The surface covered by this binder was a largely helical face of an Enterococcus aminopeptidase, where aromatic and aliphatic side chains lay among polar and charged ones. The binder, an 86-residue minibinder, met it with three helices and a connecting loop. Every structure and binding effect described here was inferred by computation, and none was observed in an experiment.

Target sequence: MGWMDQLKENFSFSELTGLYQAYQKGNLDIKGLLNNDFLKKYTDFADLDAFMAKLGIKDENQIMDFLKDRGNRQKADQVVNAHTQFDSVIAMLKKALNQ

Starting binder: QSSEERFAEDLYNFLARELEKEKEEVGISEKDYEELYELLSEFAKEFAKELSKQNGGGEIEFKPSDGSFFNFIFLFLFELFKAIKA

Predicted structure:
Amino acid sequence: MGWMDQLKENFSFSELTGLYQAYQKGNLDIKGLLNNDFLKKYTDFADLDAFMAKLGIKDENQIMDFLKDRGNRQKADQVVNAHTQFDSVIAMLKKALNQ
Amino acid sequence: QSSEERFAEDLYNFLARELEKEKEEVGISEKDYEELYELLSEFAKEFAKELSKQNGGGEIEFKPSDGSFFNFIFLFLFELFKAIKA
């Protein structure tokens, strides 16, 4: 199976490394990834704050750490399933990353 | 061993450890695990290659503080694998 072909179909490595470098510098823009246009198109949330409120977090910078825990991901998946067209929070984030 | 090769090895080892944590998931066969390790290896090599290129061939280093970012990368790769196998 040609995994490199599958990876390149699903990811821009230049964009991923750019996001990594922004993360390292503290410049990663979570609100830019989960912006209002994306949320209005794919979810019933008005903005990122509404999504975060369902998860019990107040700061978009907490999202990555919150989702490290499998139990938190399962909670987030329930919220995503109820409010969006996605089966999981990771599927939603992947779609947002590829916008 | 170049810094690019060391970065790829360190990234792969991180991603492989994340995959080990998911082994408890009921629907994953040994064949699927072999394919997932292959996916992680290919990703790590290409990511390090691109990062080195963007850094002008300068030294790159995988750091423990990078774990939150690469945990998300692991989850995206895992979703990709499940979608292809579905």
């Amino acid at each position: 199976m040609g995994w490199m072909d599958q990876l390149k179909e699903n990811f821009s490595f230049s964009e991923l490394t750019g996001l990594y470098q922004a993360y390292q510098k503290g410049n990663l823009d979570i609100k830019g990834l989960l912006n209002n246009d994306f949320l209005k198109k794919y979810t019933d949330f008005a903005d990122l704050d509404a999504f975060m409120a369902k998860l019990g977090i107040k700061d978009e910078n907490q999202i990555m750490d919150f989702l490290k825990d499998r139990g938190n991901r399962q909670k987030a998946d329930q919220v995503v399933n109820a409010h969006t067209q996605f089966d999981s929070v990771i599927a939603m984030l992947k779609k947002a990353l590829n916008q | 061993q170049s810094s690019e090769e060391r970065f790829a090895e360190d990234l792969y080892n991180f991603l492989a450890r994340e995959l080990e944590k998911e082994k408890e998931e009921v629907g994953i066969s040994e064949k699927d695990y072999e394919e997932l390790y292959e996916l992680l290896s290919e990703f790590a090599k290409e990511f390090a290659k691109e990062l080195s290129k963007q850094n002008g061939g300068g030294e790159i280093e995988f750091k423990p503080s990078d774990g939150s970012f690469f945990n998300f990368i692991f989850l995206f790769l895992f979703e990709l694998f499940k979608a292809i196998k579905a």

In the starting model, the binder's second helix ran along target residues from W3 to Q21. Its third helix reached target Y20, Y23, M64 and the region around I90, and its first approached target R70 and R73. Each mutant was built on the best design so far, called the current lead, and compared with it. Edits always refer to binder positions.

## Mutant 1: F47T

Binder F47, in the second helix, rested against target F13, L16, T17 and Y20. For the F47T variant, predicted binding deteriorated. Threonine only grazed the first three and did not reach Y20. A short, partly polar side chain probably could not cover the mostly hydrophobic patch that the ring had spanned. The starting design remained the lead.

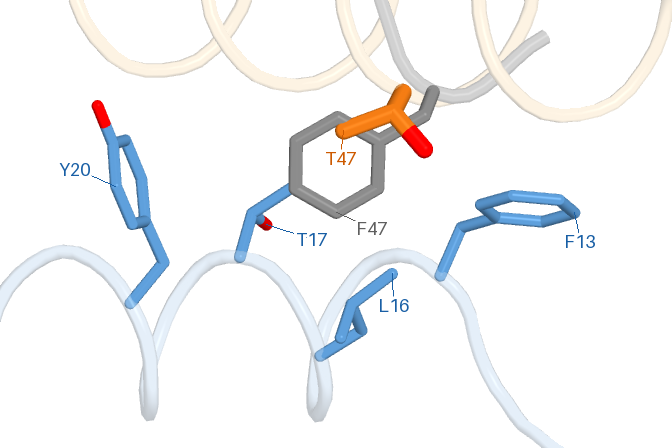
F47T beside target F13, L16, T17 and Y20, with the old side chain gray, the new one orange and target residues blue. The close-ups each come from a single predicted structure, whose polar contacts are dashed; only those that persist from model to model count as bonds in the text.

## Mutant 2: L39M

Earlier in the same helix, binder L39 touched target W3 and L7. Adding L39M was expected to make binding no different. Methionine kept both partners, which suggested that one medium-sized hydrophobic side chain could stand in for another here. The edit was not kept.

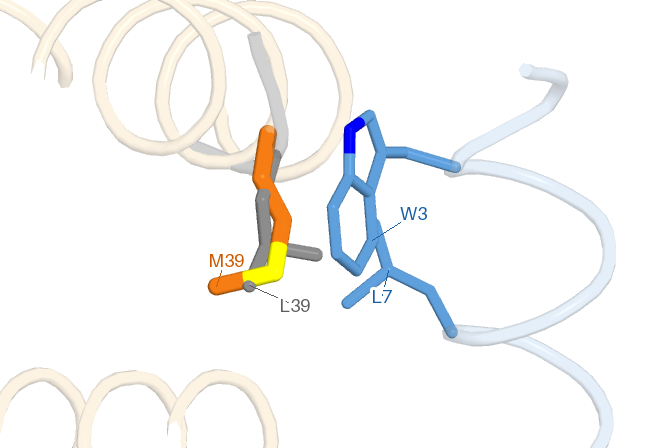
L39M with target W3 and L7.

## Mutant 3: F76A

Binder F76, in the third helix, lay against target F11, I90, L93 and L97. When introduced into this binder, F76A had essentially no effect on predicted binding. Alanine retained only F11, while binder F72 picked up target L97 and let go of target L67. Despite its many neighbours, the ring apparently brought little net benefit. The lead did not change.

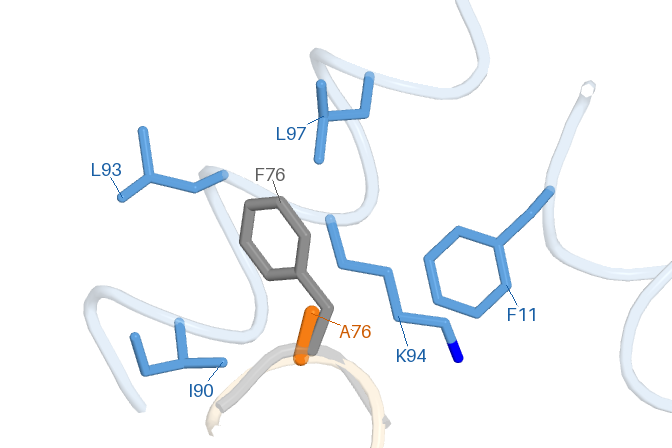
F76A among target F11, I90, L93, K94 and L97.

## Mutant 4: F69D

Near the start of the third helix, binder F69 nestled among target L19, Y20, Y23 and M64. The computed verdict on F69D was much weaker binding than the current lead's. The mutant could not be placed reliably on the target, so no new contacts could be read. Burying a carboxylate means stripping away its water, a cost this hydrophobic pocket was unlikely to repay. The edit was discarded.

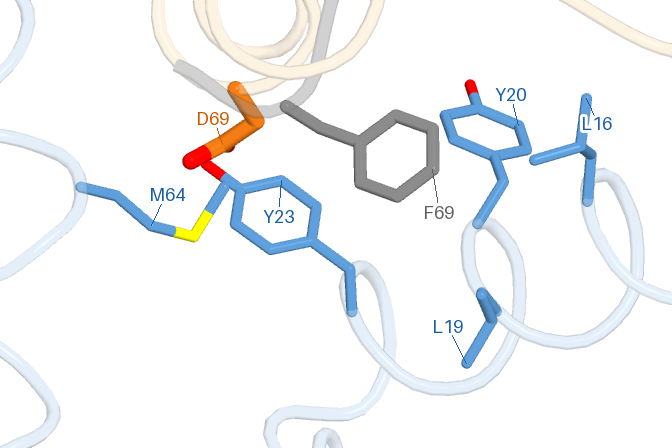
F69D laid onto the earlier design's pose, near target L16, L19, Y20, Y23 and M64.

## Mutant 5: F70R

The next binder residue, F70, leaned on target Y20. Carrying F70R, the binder was predicted to bind worse than the current lead. Arginine found no lasting partner on the target, and binder S68 lost its hydrogen bond to target K68. A flexible, charged chain was probably a poor substitute for a ring lying against tyrosine. Phenylalanine stayed.

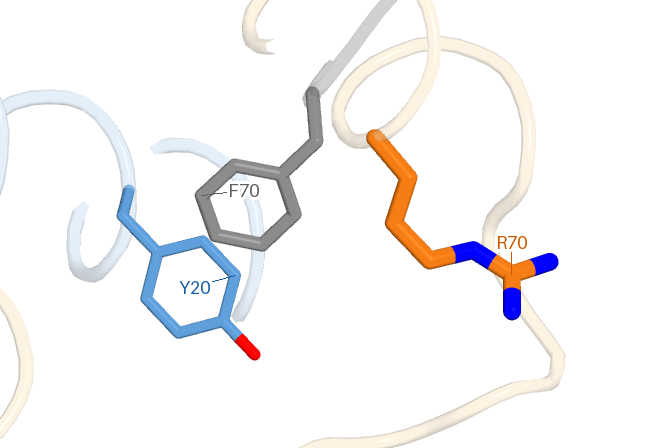
F70R next to target Y20.

## Mutant 6: L80S

Further along the third helix, binder L80 touched target N10. Introducing L80S gave no real shift in modelled binding. Serine formed a hydrogen bond with target K94, and several contacts elsewhere came and went. With polar neighbours available, the position seemed able to trade packing for hydrogen bonding. The lead kept its leucine.

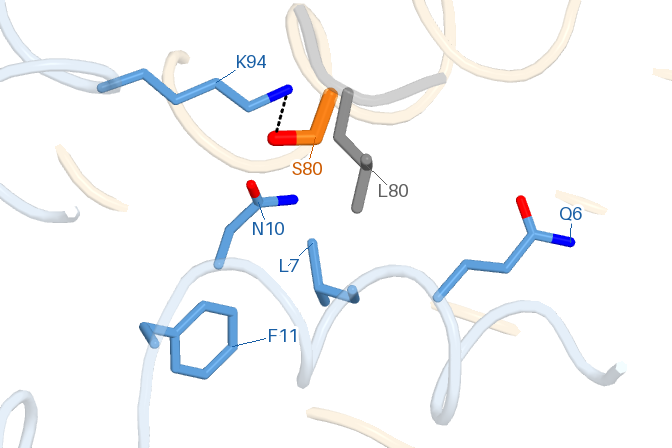
L80S among target Q6, L7, N10, F11 and K94.

## Mutant 7: F47R/E79D

This mutant altered binder F47, which covered target F13, L16, T17 and Y20, and binder E79, which lay against target I90 from the third helix. For the F47R/E79D variant, predicted binding deteriorated sharply. No trustworthy bound arrangement emerged. Placing a charge on the hydrophobic patch was a plausible cause, given the result for F47T, but the share due to E79D could not be separated. Neither edit was kept.

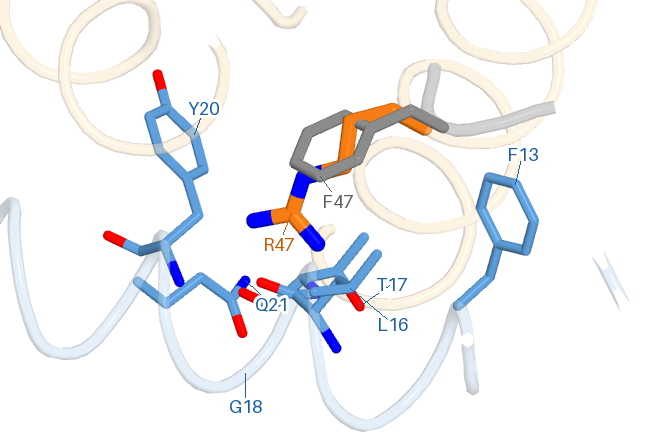
F47R laid onto the earlier design's pose, near target F13, L16, T17, G18, Y20 and Q21.

## Mutant 8: A16I/I84V

Binder A16, in the first helix, had no stable contact with the target, whereas binder I84, at the end of the third, touched target W3 and Q6. Adding A16I/I84V was predicted to make binding tighter. Binder I16 still stayed clear of the target. Binder V84 kept both partners and added target M1, while binder L80 gained target Q6 and L7. The smaller valine may have let the helix end settle closer, or isoleucine may have firmed up the binder itself, so neither edit could be credited alone. This mutant became the current lead.

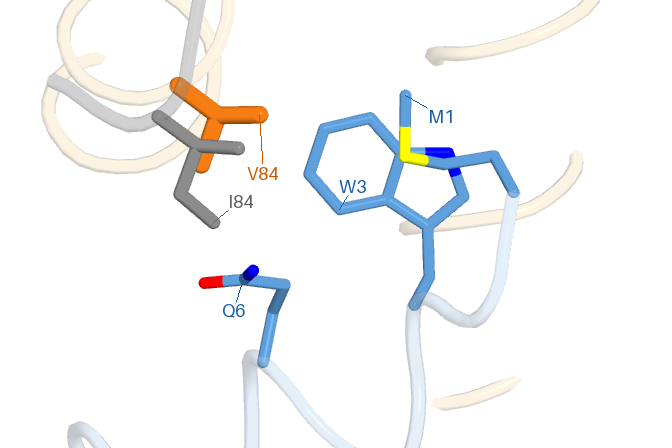
I84V with target M1, W3 and Q6.

## Mutant 9: F69V/N71I

In the new lead, binder F69 contacted target L19, Y20 and Y23, and nearby binder N71 touched target K68. When introduced together, F69V/N71I impaired predicted binding. Both replacements kept those partners, but hydrogen bonds from binder Q54 to target S14 and from binder S65 to target Y23 disappeared. Valine may have underfilled the pocket, and two beta-branched residues may have strained the helix, though their effects were not isolated. Both edits were dropped.

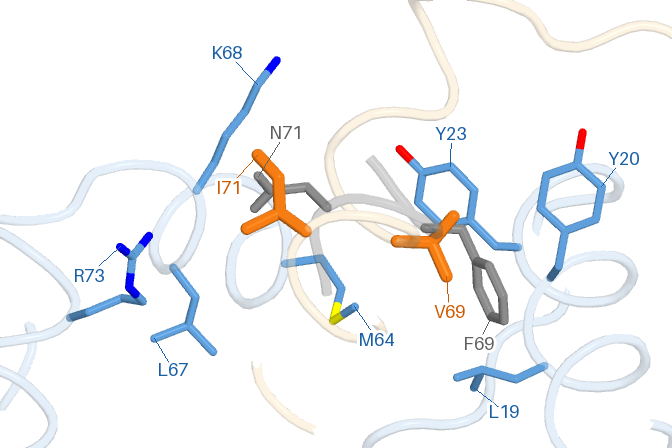
F69V/N71I near target L19, Y20, Y23, M64, L67, K68 and R73.

## Mutant 10: V26E

Binder V26, in the loop after the first helix, only brushed target R70. The computed verdict on V26E was improved binding relative to the current lead. Glutamate formed a salt bridge with R70, and binder E42 gained contact with target M4. A longer, negatively charged side chain probably suited the arginine better than valine had. V26E joined A16I and I84V in the lead.

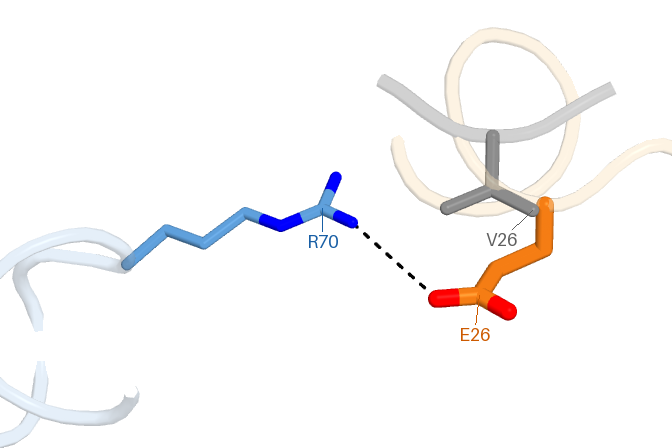
V26E facing target R70.

## Mutant 11: E25R/E26Q

Binder loop residues E25 and E26 both formed salt bridges with target R70. Carrying E25R/E26Q, the binder was expected to bind worse than the current lead. Binder R25 still touched R70 but now brought two positive charges together, and binder Q26 made no consistent contact. The salt bridge from binder E22 to target R73 also vanished. Exchanging attraction for repulsion was the likely problem, although the edits were only tested together. The lead kept both glutamates.

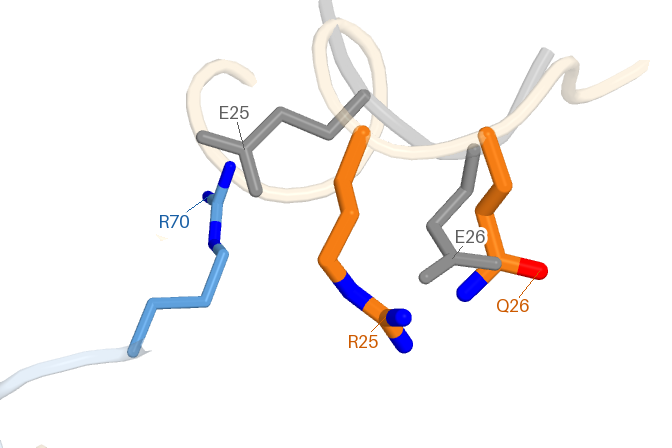
E25R/E26Q beside target R70.

## Mutant 12: F76L

In the current lead, binder F76 touched target F11, I90, L93, K94 and L97. Introducing F76L gave a large improvement in predicted binding. Leucine kept only F11, K94 and L97. Elsewhere, binder E79 gained target A91, and binder D66 gained contact with target Y23 and a hydrogen bond to target Q24.

Alanine had been neutral here in the starting design. One reading of both results is that the ring was awkwardly bulky, that alanine relieved the crowding but sacrificed packing, and that leucine gave relief while still filling the site. F76L was carried forward.

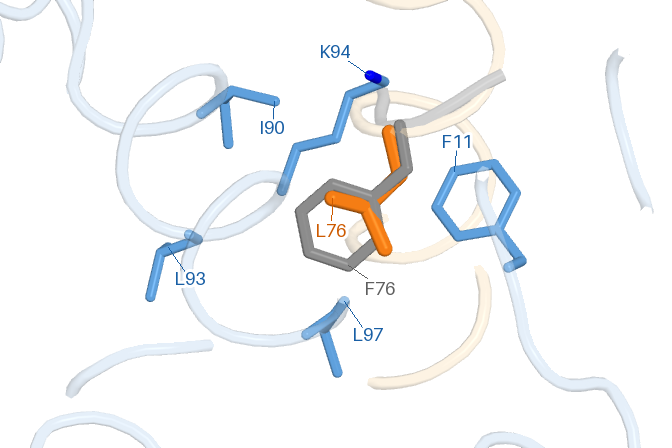
F76L among target F11, I90, L93, K94 and L97.

## Mutant 13: L39G/E50L

In the second helix, binder L39 touched target W3 and L7, and binder E50 lay along target F13, S14 and T17. For the L39G/E50L variant, modelled binding deteriorated. Binder L50 kept the same neighbours, but binder G39 made only glancing contact with target W3 and M4. Glycine removes hydrophobic bulk and tends to destabilize helices, making it the likelier culprit, though E50L was never tested alone. The lead was unchanged.

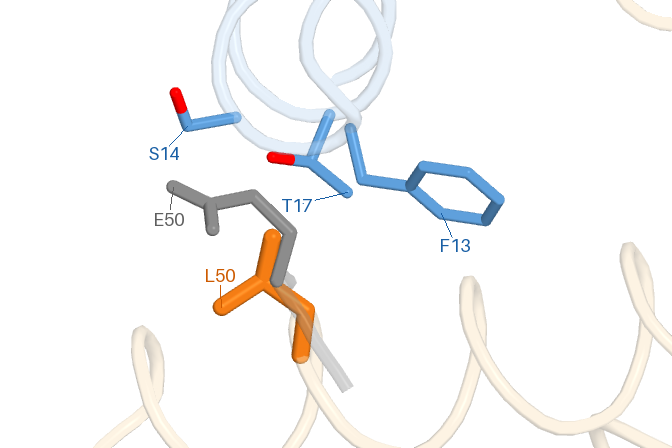
E50L against target F13, S14 and T17.

## Mutant 14: F81Y

Binder F81, late in the third helix, rested on target W3. Adding F81Y was expected to make binding no different. Tyrosine preserved the contact, and its hydroxyl made no new hydrogen bond to the target. Either aromatic ring seemed adequate, and the edit was not adopted.

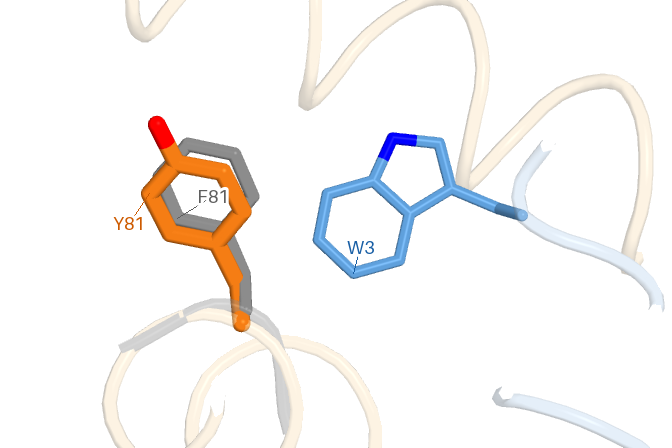
F81Y beside target W3.

## Mutant 15: L76F/V84I

These edits restored two starting residues. Binder L76 had been touching target F11, K94 and L97, and binder V84 target W3 and Q6. When introduced into this binder, L76F/V84I severely impaired predicted binding. Binder I84 kept both partners, but binder F76 retained only target F11, and the contacts that binder D66 and E79 had gained with F76L were lost. This fitted the idea that the ring sat poorly, though V84I may also have contributed. The lead kept L76 and V84.

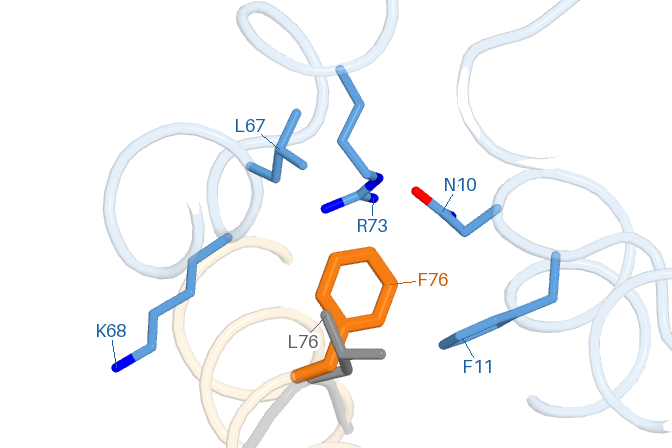
L76F, with the old binder laid onto the new pose, near target N10, F11, L67, K68 and R73.

## Mutant 16: E22Q

Binder E22, in the first helix, formed salt bridges with target R70 and R73. The computed verdict on E22Q was essentially unchanged binding. Glutamine held on to neither arginine. Exposed salt bridges often contribute little, and binder E25 and E26 may have supplied enough negative charge nearby. The edit was not kept.

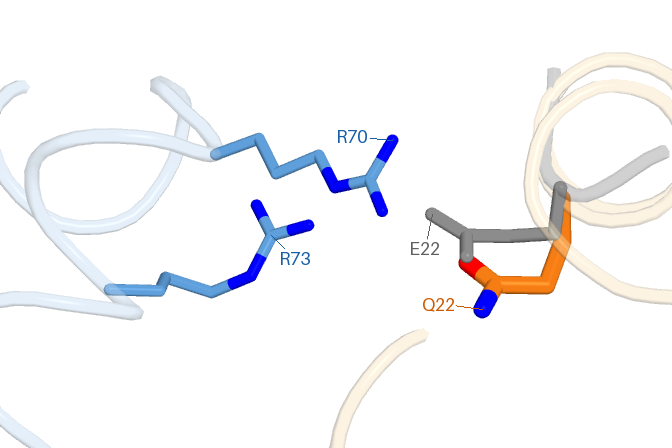
E22Q near target R70 and R73.

## Mutant 17: D66A

Binder D66, in the loop before the third helix, hydrogen-bonded to target Y20 and Q24 and lay against target Y20 and Y23. Carrying D66A, the binder was predicted to bind like the current lead. Alanine merely skimmed those three residues. The hydrogen bonds perhaps did little more than replace bonds to water, so the one to Q24 was unlikely to explain the benefit of F76L. The lead retained aspartate.

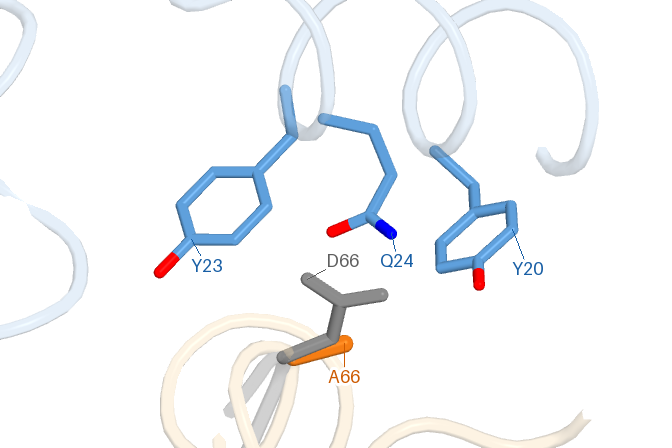
D66A with target Y20, Y23 and Q24.

## Mutant 18: K63Y/S65N

In the same loop, binder K63 lightly touched target Q24, and binder S65 lightly touched target Y23. Introducing K63Y/S65N gave no appreciable shift in predicted binding. Binder Y63 grazed target Y20 and Q24, and binder N65 grazed target Y23. Both positions probably lay too far toward the rim to matter much, and neither edit was kept.

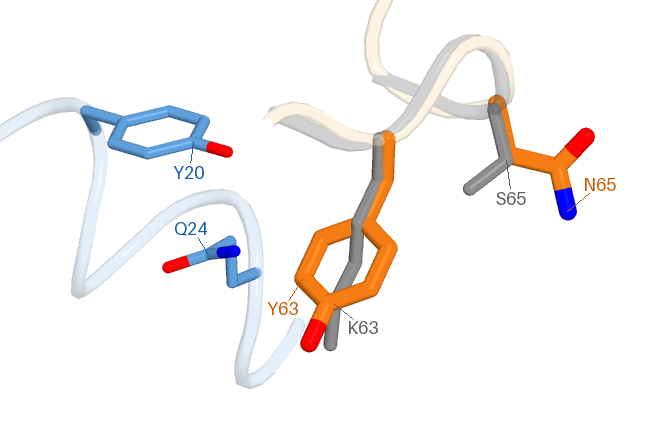
K63Y/S65N near target Y20 and Q24.

## The best design and what the target favored

The best design overall was mutant 12, carrying A16I/V26E/F76L/I84V. It was predicted to bind far better than the starting design, and its interface was modelled with confidence.

Final binder: QSSEERFAEDLYNFLIRELEKEKEEEGISEKDYEELYELLSEFAKEFAKELSKQNGGGEIEFKPSDGSFFNFIFLLLFELFKAVKA

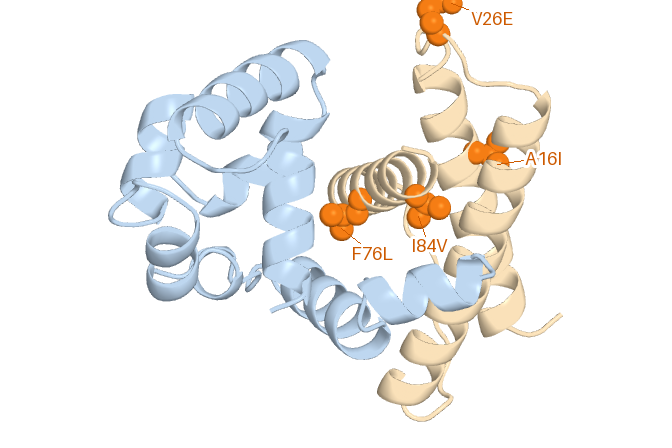
The whole final complex, with the target pale blue, the binder pale orange and the side chains that differ from the start as orange spheres.

The predictions favored a hydrophobic centre. Phenylalanines at binder positions 47, 69 and 70 surrounded target Y20, with the first two also covering target F13, L16, L19 and Y23. Every mutant that shrank or charged one of them fared worse. At binder position 76, facing target F11, K94 and L97, fit seemed to matter more than size, and leucine was strongly preferred to phenylalanine.

Around target W3, the models accepted leucine or methionine at binder position 39 and either phenylalanine or tyrosine at 81. Binder V84 and I16 were favored as a pair. Near target R70, negative charge in the binder's loop was preferred, notably glutamate at 26, although its salt bridge did not stand out in the final model. Binder positions 22, 63, 65, 66 and 80 tolerated the changes tried.

The predictions argued against charges in the hydrophobic centre and a bulky ring at binder position 76. More tentatively, because those edits came in pairs, they also disfavored glycine at binder position 39 and a positive charge facing target R70.